The binder covered a surface of the addiction module toxin RelE where a helix, several loops and two strands came together. Arginines and lysines made it rich in positive charge, while leucine, proline and isoleucine side chains offered nonpolar patches.

Target sequence: MEIVFSNARAQKFFENIDKHIRPRVVRGLELLERYGNALGMPHSKALGGGLFELRIIGITHIRFVYAFSRNRIFILHIFHKKTVRIAQHDIAYARAQFKAWRRGIA

The starting design was a three-helix minibinder of 79 residues: NFEEIYKSLGSVIKILDKAEDIASHSSLANVAKEVAKIFEKLAKLYKKIGSEEGKEKAELYEDLKDFFEDIAKDYEKAQ

Predicted complex (target, then binder):
């Protein structure tokens, strides 16, 4: 299943991920690409509304928000988890990106 | 039996998810190793089924076991 960055902001974030944590991030994406929706906890958490969060567990605190469409995986947003609580505006941003994208596909 | 294994996995995952911000790296390394052992058990159980679906799940859980073994090593290096 192919992974696609839905916007330039997400792609730029990915390109600038620190080289010391990049191997773990790349491996997490490889698992998502290979297993798709079969990838469950602890790597993937359903956020509701067709959105999922890929969690790069370990020293890194990176989260990918993604959705499935037409046998592809769309990365909608990438962010650092700064605290125990998930930043509400990051999830709201990802939901807005997904809503706009669904209207274009419907 | 599968239900018991998945329940144990959920409990350990909650520890990892919360503890990333507040626990020592050595403690997190041990939790990650425990998660890897759980995935190893799941992989072995699915191999015994021998179906096409069972083989696919066994491969998934072997890859997840390896991923958490690498996470444990990352935490050990960060000490």
């Amino acid at each position: 299943m192919e992974i696609v960055f839905s916007n330039a902001r997400a792609q730029k974030f990915f390109e600038n991920i620190d080289k010391h944590i990049r191997p773990r991030v790349v491996r997490g994406l490889e698992l998502l690409e290979r297993y798709g929706n079969a990838l469950g906890m602890p790597h993937s958490k359903a956020l509701g509304g067709g959105l999922f969060e890929l969690r790069i567990i370990g020293i890194t605190h990176i989260r990918f928000v993604y959705a499935f469409s037409r046998n592809r995986i769309f990365i909608l947003h990438i962010f650092h988890k700064k605290t125990v609580r998930i930043a509400q505006h990051d999830i709201a941003y990802a939901r807005a990106q997904f809503k706009a994208w669904r209207r274009g596909i419907a | 039996n599968f239900e018991e294994i998945y329940k144990s996995l959920g409990s350990v995952i909650k520890i990892l998810d919360k503890a990333e911000d507040i626990a020592s790296h050595s403690s997190l390394a041990n939790v990650a190793k425990e998660v890897a052992k759980i995935f190893e058990k799941l992989a072995k159980l699915y191999k015994k089924i021998g179906s096409e679906e069972g083989k696919e799940k066994a491969e998934l859980y072997e890859d997840l076991k390896d991923f958490f073994e690498d996470i444990a090593k990352d935490y050990e290096k960060a000490q």

Nothing here was measured in an experiment; both the structures and the effects on binding were computational predictions. The binder's first helix met target Met41, Pro42, Arg55 and Arg63, and its third ran from target Tyr35 past His43 to Ile57 and Gly58. Each mutant was made from, and compared with, the best design so far.

The first mutant was D21I+L60F. Binder Asp21, in a loop, only grazed target His61 and Thr83, while Leu60 rested against target Tyr35. Computed binding went down sharply, and the model found no reliable placement for the binder. Phenylalanine may have been too bulky at position 60, but the two effects could not be separated.

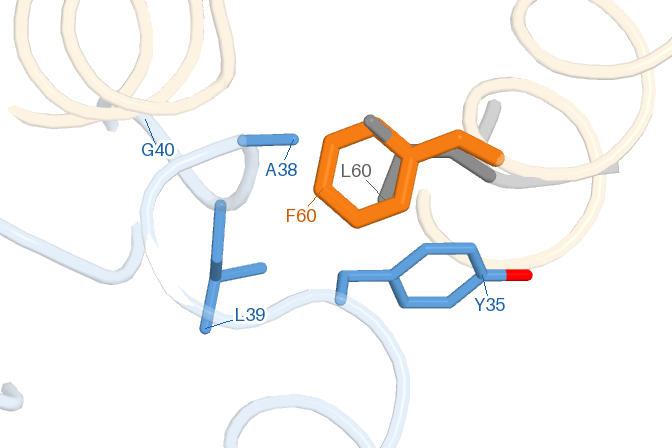
L60F is overlaid on the earlier pose near target Tyr35 and Ala38, with the old side chain gray, the new one orange and target residues blue. Dashes in these pictures mark polar contacts in a single prediction; some don't hold up in repeat predictions, and the text doesn't count them.

F67D+D70E altered the third helix, where Phe67 lay against target Arg24, Arg27, Gly28, Leu31 and His43, and Asp70 formed a salt bridge with that same Arg24. The mutant ranked lower, and its position on the target was uncertain. Since D70E kept the charge, replacing a well-packed ring with a small carboxylate was the likelier cause.

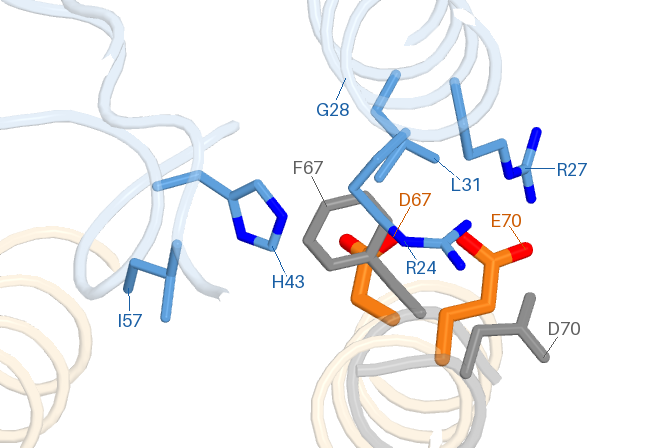
F67D+D70E is overlaid on the earlier pose beside target Arg24, Leu31 and His43.

In E20M+F68K+Y75L, the original Glu20 paired with target Arg63, Phe68 contacted target Pro42, His43 and Ile57, and Tyr75 leaned on target Gly58. This mutant was predicted to bind far more weakly. No dependable complex emerged; losing a salt bridge, burying a lysine and removing a ring could each have contributed.

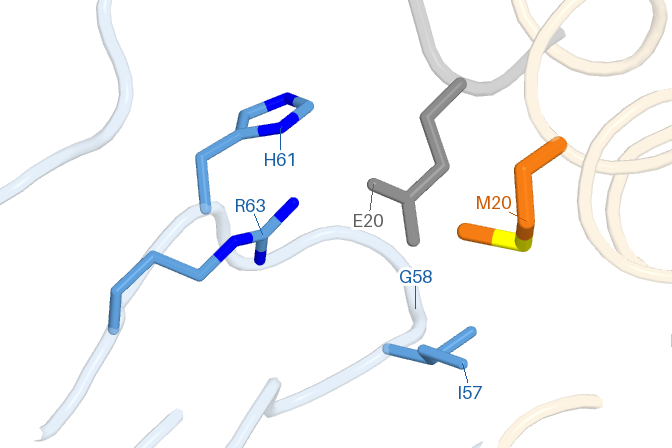
E20M is superimposed on the earlier pose near target His61 and Arg63.

E20Q changed only the glutamate paired with target Arg63. By the model, the mutant was much less likely to bind, and it had no clear docking position. Glutamine has nearly the shape of glutamate but is neutral, which suggested that the negative charge mattered.

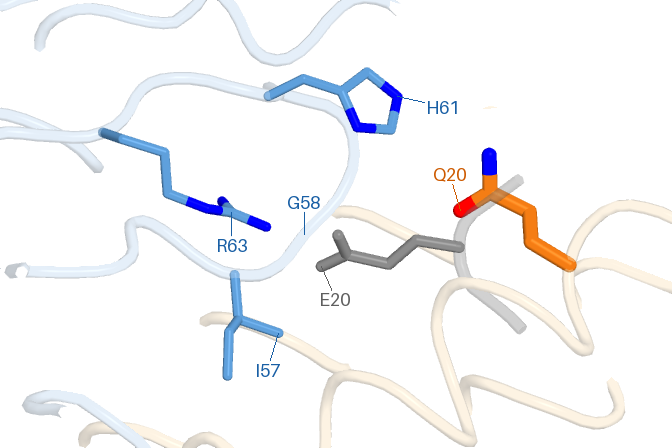
E20Q is set on the earlier pose beside target His61 and Arg63.

D17W+D21A+D63L removed three aspartates. Binder Asp17 paired with target Arg55, Asp21 lay at the edge of the interface, and Asp63 formed a salt bridge with target Arg34 and a hydrogen bond with target Tyr35. The mutant ranked far lower and could not be placed with confidence. Stripping acidic partners from so basic a surface was a plausible cause.

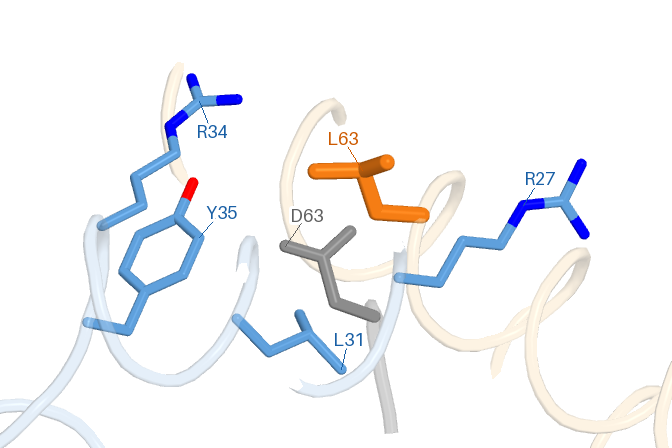
D63L is shown with target Arg27, Leu31, Arg34 and Tyr35.

E20L+E59W replaced the partner of target Arg63 along with binder Glu59, which just brushed target Tyr35. Computed binding fell steeply, leaving no trustworthy contacts to inspect. The result fitted a need for charge at position 20, although the tryptophan might have added to the loss.

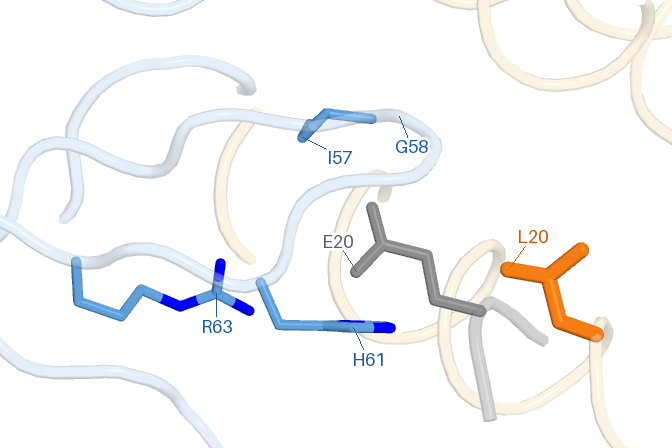
E20L is overlaid on the earlier pose near target His61 and Arg63.

D21F+F67Y+I71A changed the loosely engaged Asp21, the Phe67 ring lying along the target helix, and Ile71, which touched target Ile57. The mutant was predicted to bind more tightly and became the best design so far. Phe21 spread across target His61 and Lys81 through Val84. Tyr67 kept the old ring's contacts and reached target Ile57, hydrogen bonding to its backbone, while Ala71 still touched that residue. Both new rings plausibly helped, and alanine may have made room for the hydroxyl, but this mutant alone could not apportion credit.

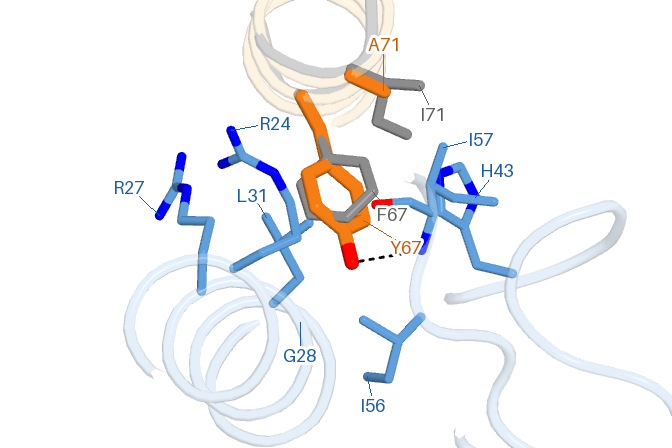
F67Y+I71A is shown with target Arg24, Leu31, His43 and Ile57.

E20D+L60Q was made on this new background, where Glu20 paired with target Arg55 and Arg63, and Leu60 still lay against target Tyr35. It ranked far lower. Asp20 held target Arg63 and hydrogen bonded to target His61, but missed Arg55. Gln60 added hydrogen bonds with target Tyr35 and Ala38, and binder Phe68 lost contact with target His43. The new bonds apparently could not offset the shorter acid, the loss of a nonpolar side chain, or both.

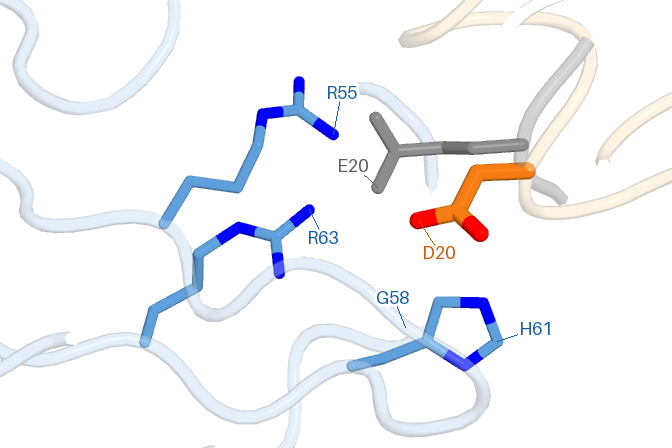
E20D is shown among target Arg55, His61 and Arg63.

Y75L replaced a tyrosine that now lay on target Gly58 and Ile59 and hydrogen bonded to the glycine's backbone. The substitution was predicted to be very harmful, and no convincing complex was found. Leucine has neither a flat ring nor a hydroxyl, so nonpolar character alone seemed insufficient here.

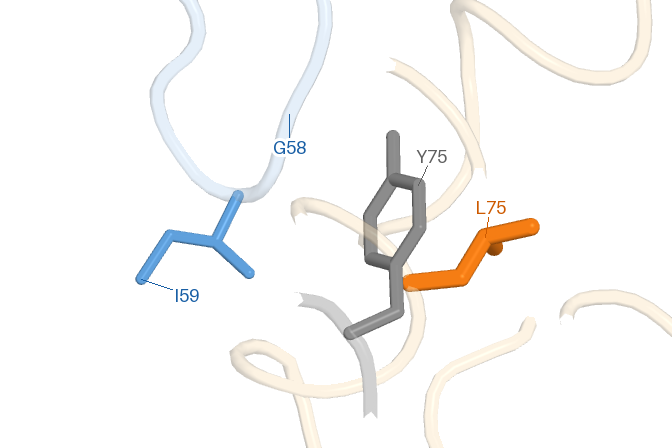
Y75L is superimposed on the earlier pose beside target Gly58 and Ile59.

L60N put a polar amide in place of the leucine against target Tyr35. Computed binding dropped greatly, and the binder's placement became uncertain. Together with the earlier glutamine mutant, this suggested that the target ring favored a nonpolar neighbor.

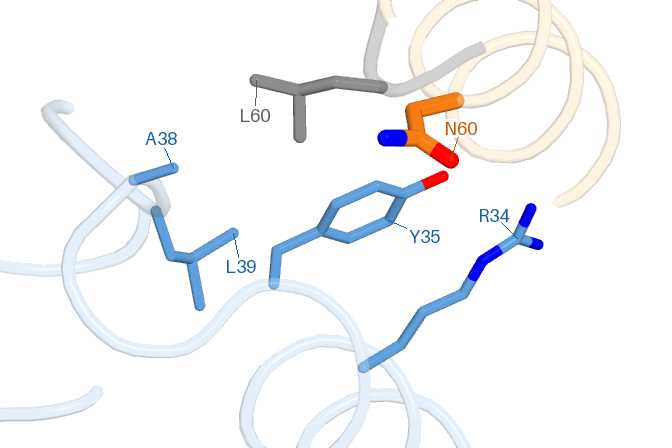
L60N is set on the earlier pose near target Tyr35 and Ala38.

V12A+F68M changed Val12, which had no lasting contact with the target, and Phe68, which met target Pro42, His43 and Ile57. The mutant ranked higher, and both substitutions were kept. Ala12 stayed out of the interface, Met68 retained target His43 and Ile57 only, and binder Glu20 lost a backbone hydrogen bond with target His61. These contacts did not explain the gain, though flexible methionine may have fitted more comfortably.

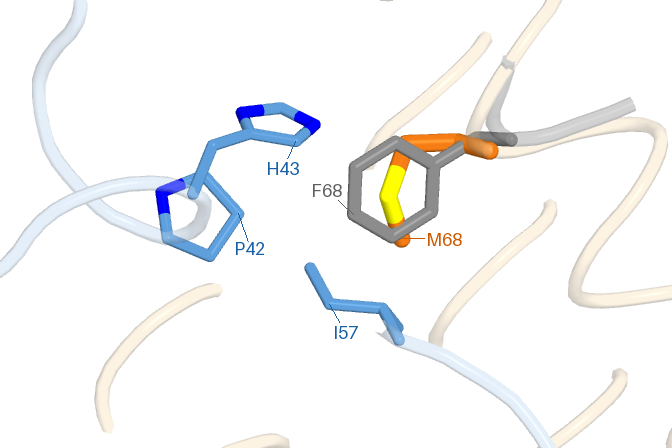
F68M is shown with target Pro42, His43 and Ile57.

D17K+Y75Q reversed the charge facing target Arg55 and replaced the ring on target Gly58 and Ile59. Much weaker binding was predicted. Lys17 found no stable partner, and Gln75 touched only Gly58, without the hydrogen bond. Binder Glu20 also lost target Arg55 and His61, and binder Ile13 lost target Pro42. Repulsion between lysine and arginine may have unsettled the first helix, compounding the loss of the tyrosine.

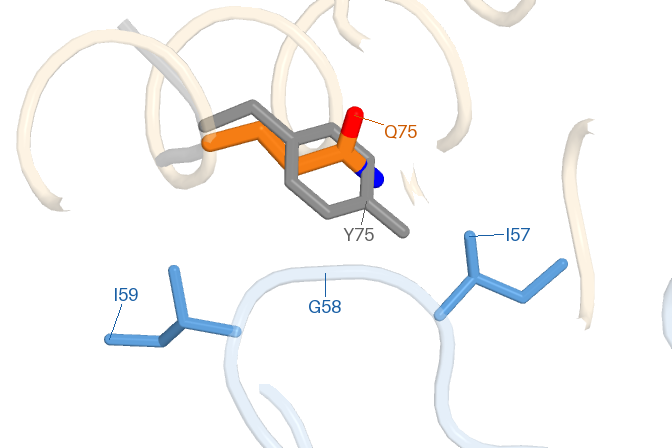
Y75Q is shown beside target Ile57, Gly58 and Ile59.

F21D restored the original aspartate where phenylalanine covered target His61 and Lys81 through Val84. Computed binding went down. Asp21 merely skimmed target Thr83 and Val84. This reversion isolated a contribution from Phe21 and implied that, despite the nearby target lysines, packing was worth more here than negative charge.

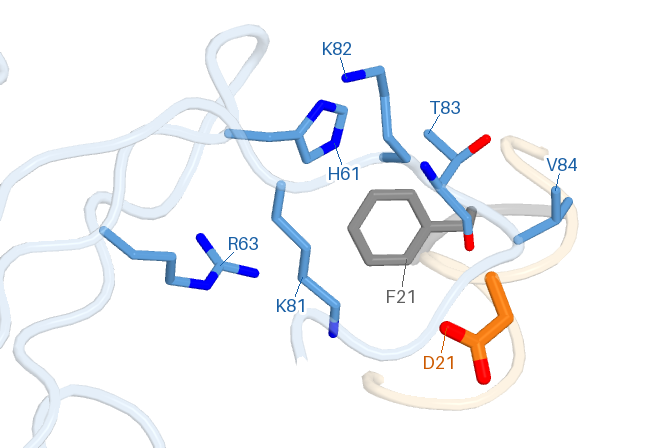
F21D is shown with target His61 and Lys81 through Val84.

H25F+V35F altered the second helix, where His25 scarcely reached target Ile59 and Val35 made no consistent target contact. The pair was predicted to be helpful and was carried forward. Phe25 settled on target Ile59, and Phe35 took over target Pro42 from binder Phe39. Binder Leu16, Leu64 and Tyr67 gained packing, while Asp63 lost target Leu31 and Asp74 lost its salt bridge to target Arg24. Better burial of the nonpolar loops probably outweighed the losses, though neither ring was tested alone.

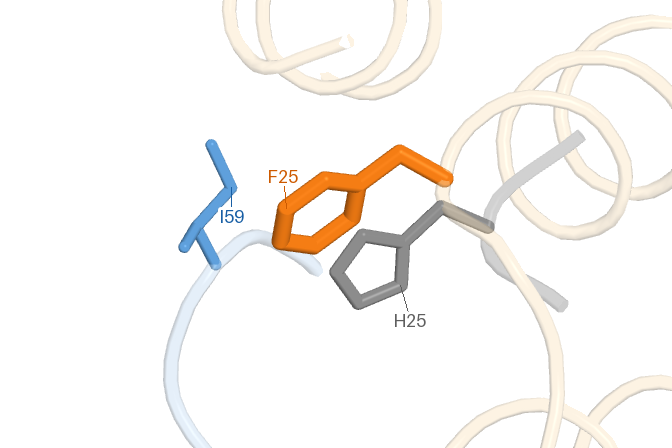
H25F is shown next to target Ile59.

D63S+Y67F+Y75R replaced the aspartate engaging target Arg34 and Tyr35, and the tyrosines bonded to the backbone of target Ile57 and Gly58. The model judged it far less likely to bind and gave no reliable arrangement. Several polar anchors were presumably lost at once, so no single substitution could be blamed.

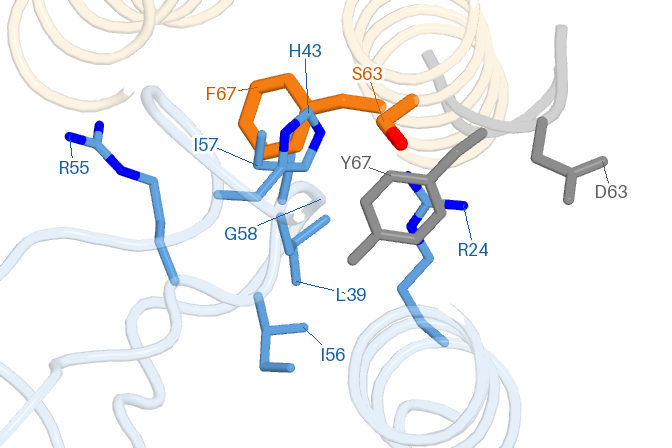
D63S+Y67F is overlaid on the earlier pose with target Arg24, His43 and Ile57.

A71D+Y75G changed the alanine touching target Ile57 and the tyrosine covering target Gly58 and Ile59. Computed binding went far down, with no well-defined complex. Aspartate would have put a charge against a nonpolar side chain, while glycine removed the ring and tends to destabilize helices; either could have been responsible.

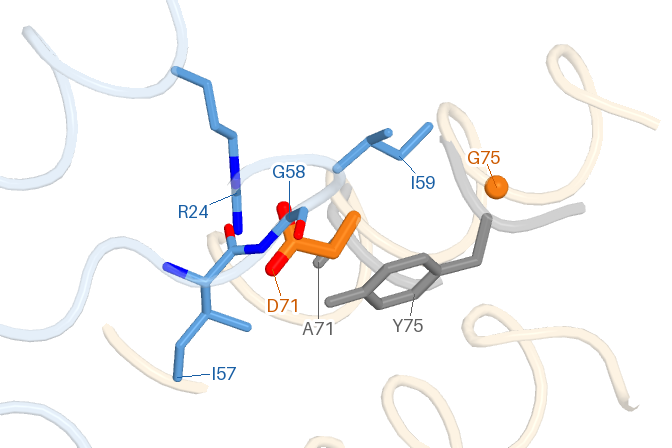
A71D+Y75G is set on the earlier pose near target Ile57, Gly58 and Ile59.

M68A shortened the methionine resting on target Ile57. The mutant ranked lower. Ala68 made no persistent target contact, and binder Phe21 and Leu64 lost some packing, although Asp74 regained its salt bridge with target Arg24. Position 68 seemed to need a nonpolar side chain long enough to reach the target.

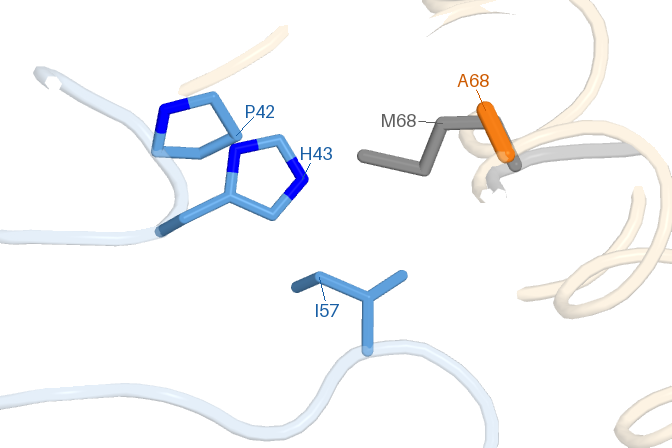
M68A is shown with target Pro42, His43 and Ile57.

F39Y added a hydroxyl to the binder ring lying against target His43. Computed binding went up, and the substitution was kept. Tyr39 preserved the packing and hydrogen bonded to that histidine, while binder Leu16 slipped away from target Arg55. The added bond was the likely source of the gain.

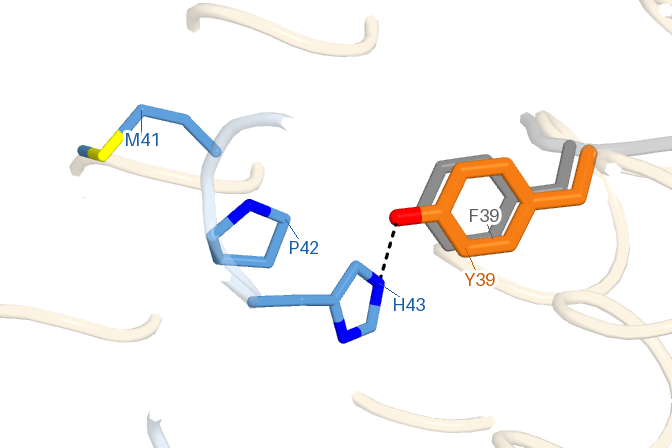
F39Y is shown beside target Met41, Pro42 and His43.

The best design overall carried V12A+D21F+H25F+V35F+F39Y+F67Y+F68M+I71A. It ranked far higher than the start, and its interface was predicted with confidence.

Final sequence: NFEEIYKSLGSAIKILDKAEFIASFSSLANVAKEFAKIYEKLAKLYKKIGSEEGKEKAELYEDLKDYMEDAAKDYEKAQ

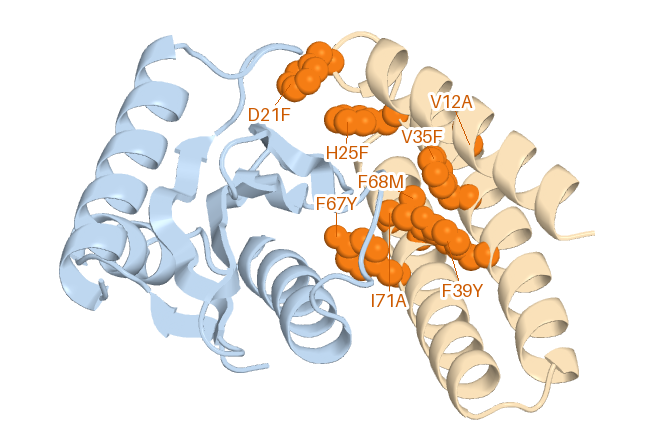
The final complex is shown with the target pale blue, the binder pale orange and the side chains that differ from the start as orange spheres.

The predictions favored a binder that met the target's arginines with acids: Asp17 at target Arg55, Asp63 at target Arg34, and, most clearly, Glu20 reaching target Arg55 and Arg63. They favored nonpolar packing from Phe21 on the target's His61 and Lys81 loops, Leu60 on target Tyr35, and Met68 on target Ile57. Phe25, Phe35 and the small Ala71 were supported only in combinations. Tyrosines at binder positions 39, 67 and 75 joined packing with hydrogen bonds to target His43 and the backbone of target Ile57 and Gly58. The changes to avoid, by the model, were neutralizing Glu20, making position 21 or 60 polar, truncating Met68 and replacing Tyr75, and probably also putting charges at positions 67, 68 or 71 or reversing the one at 17.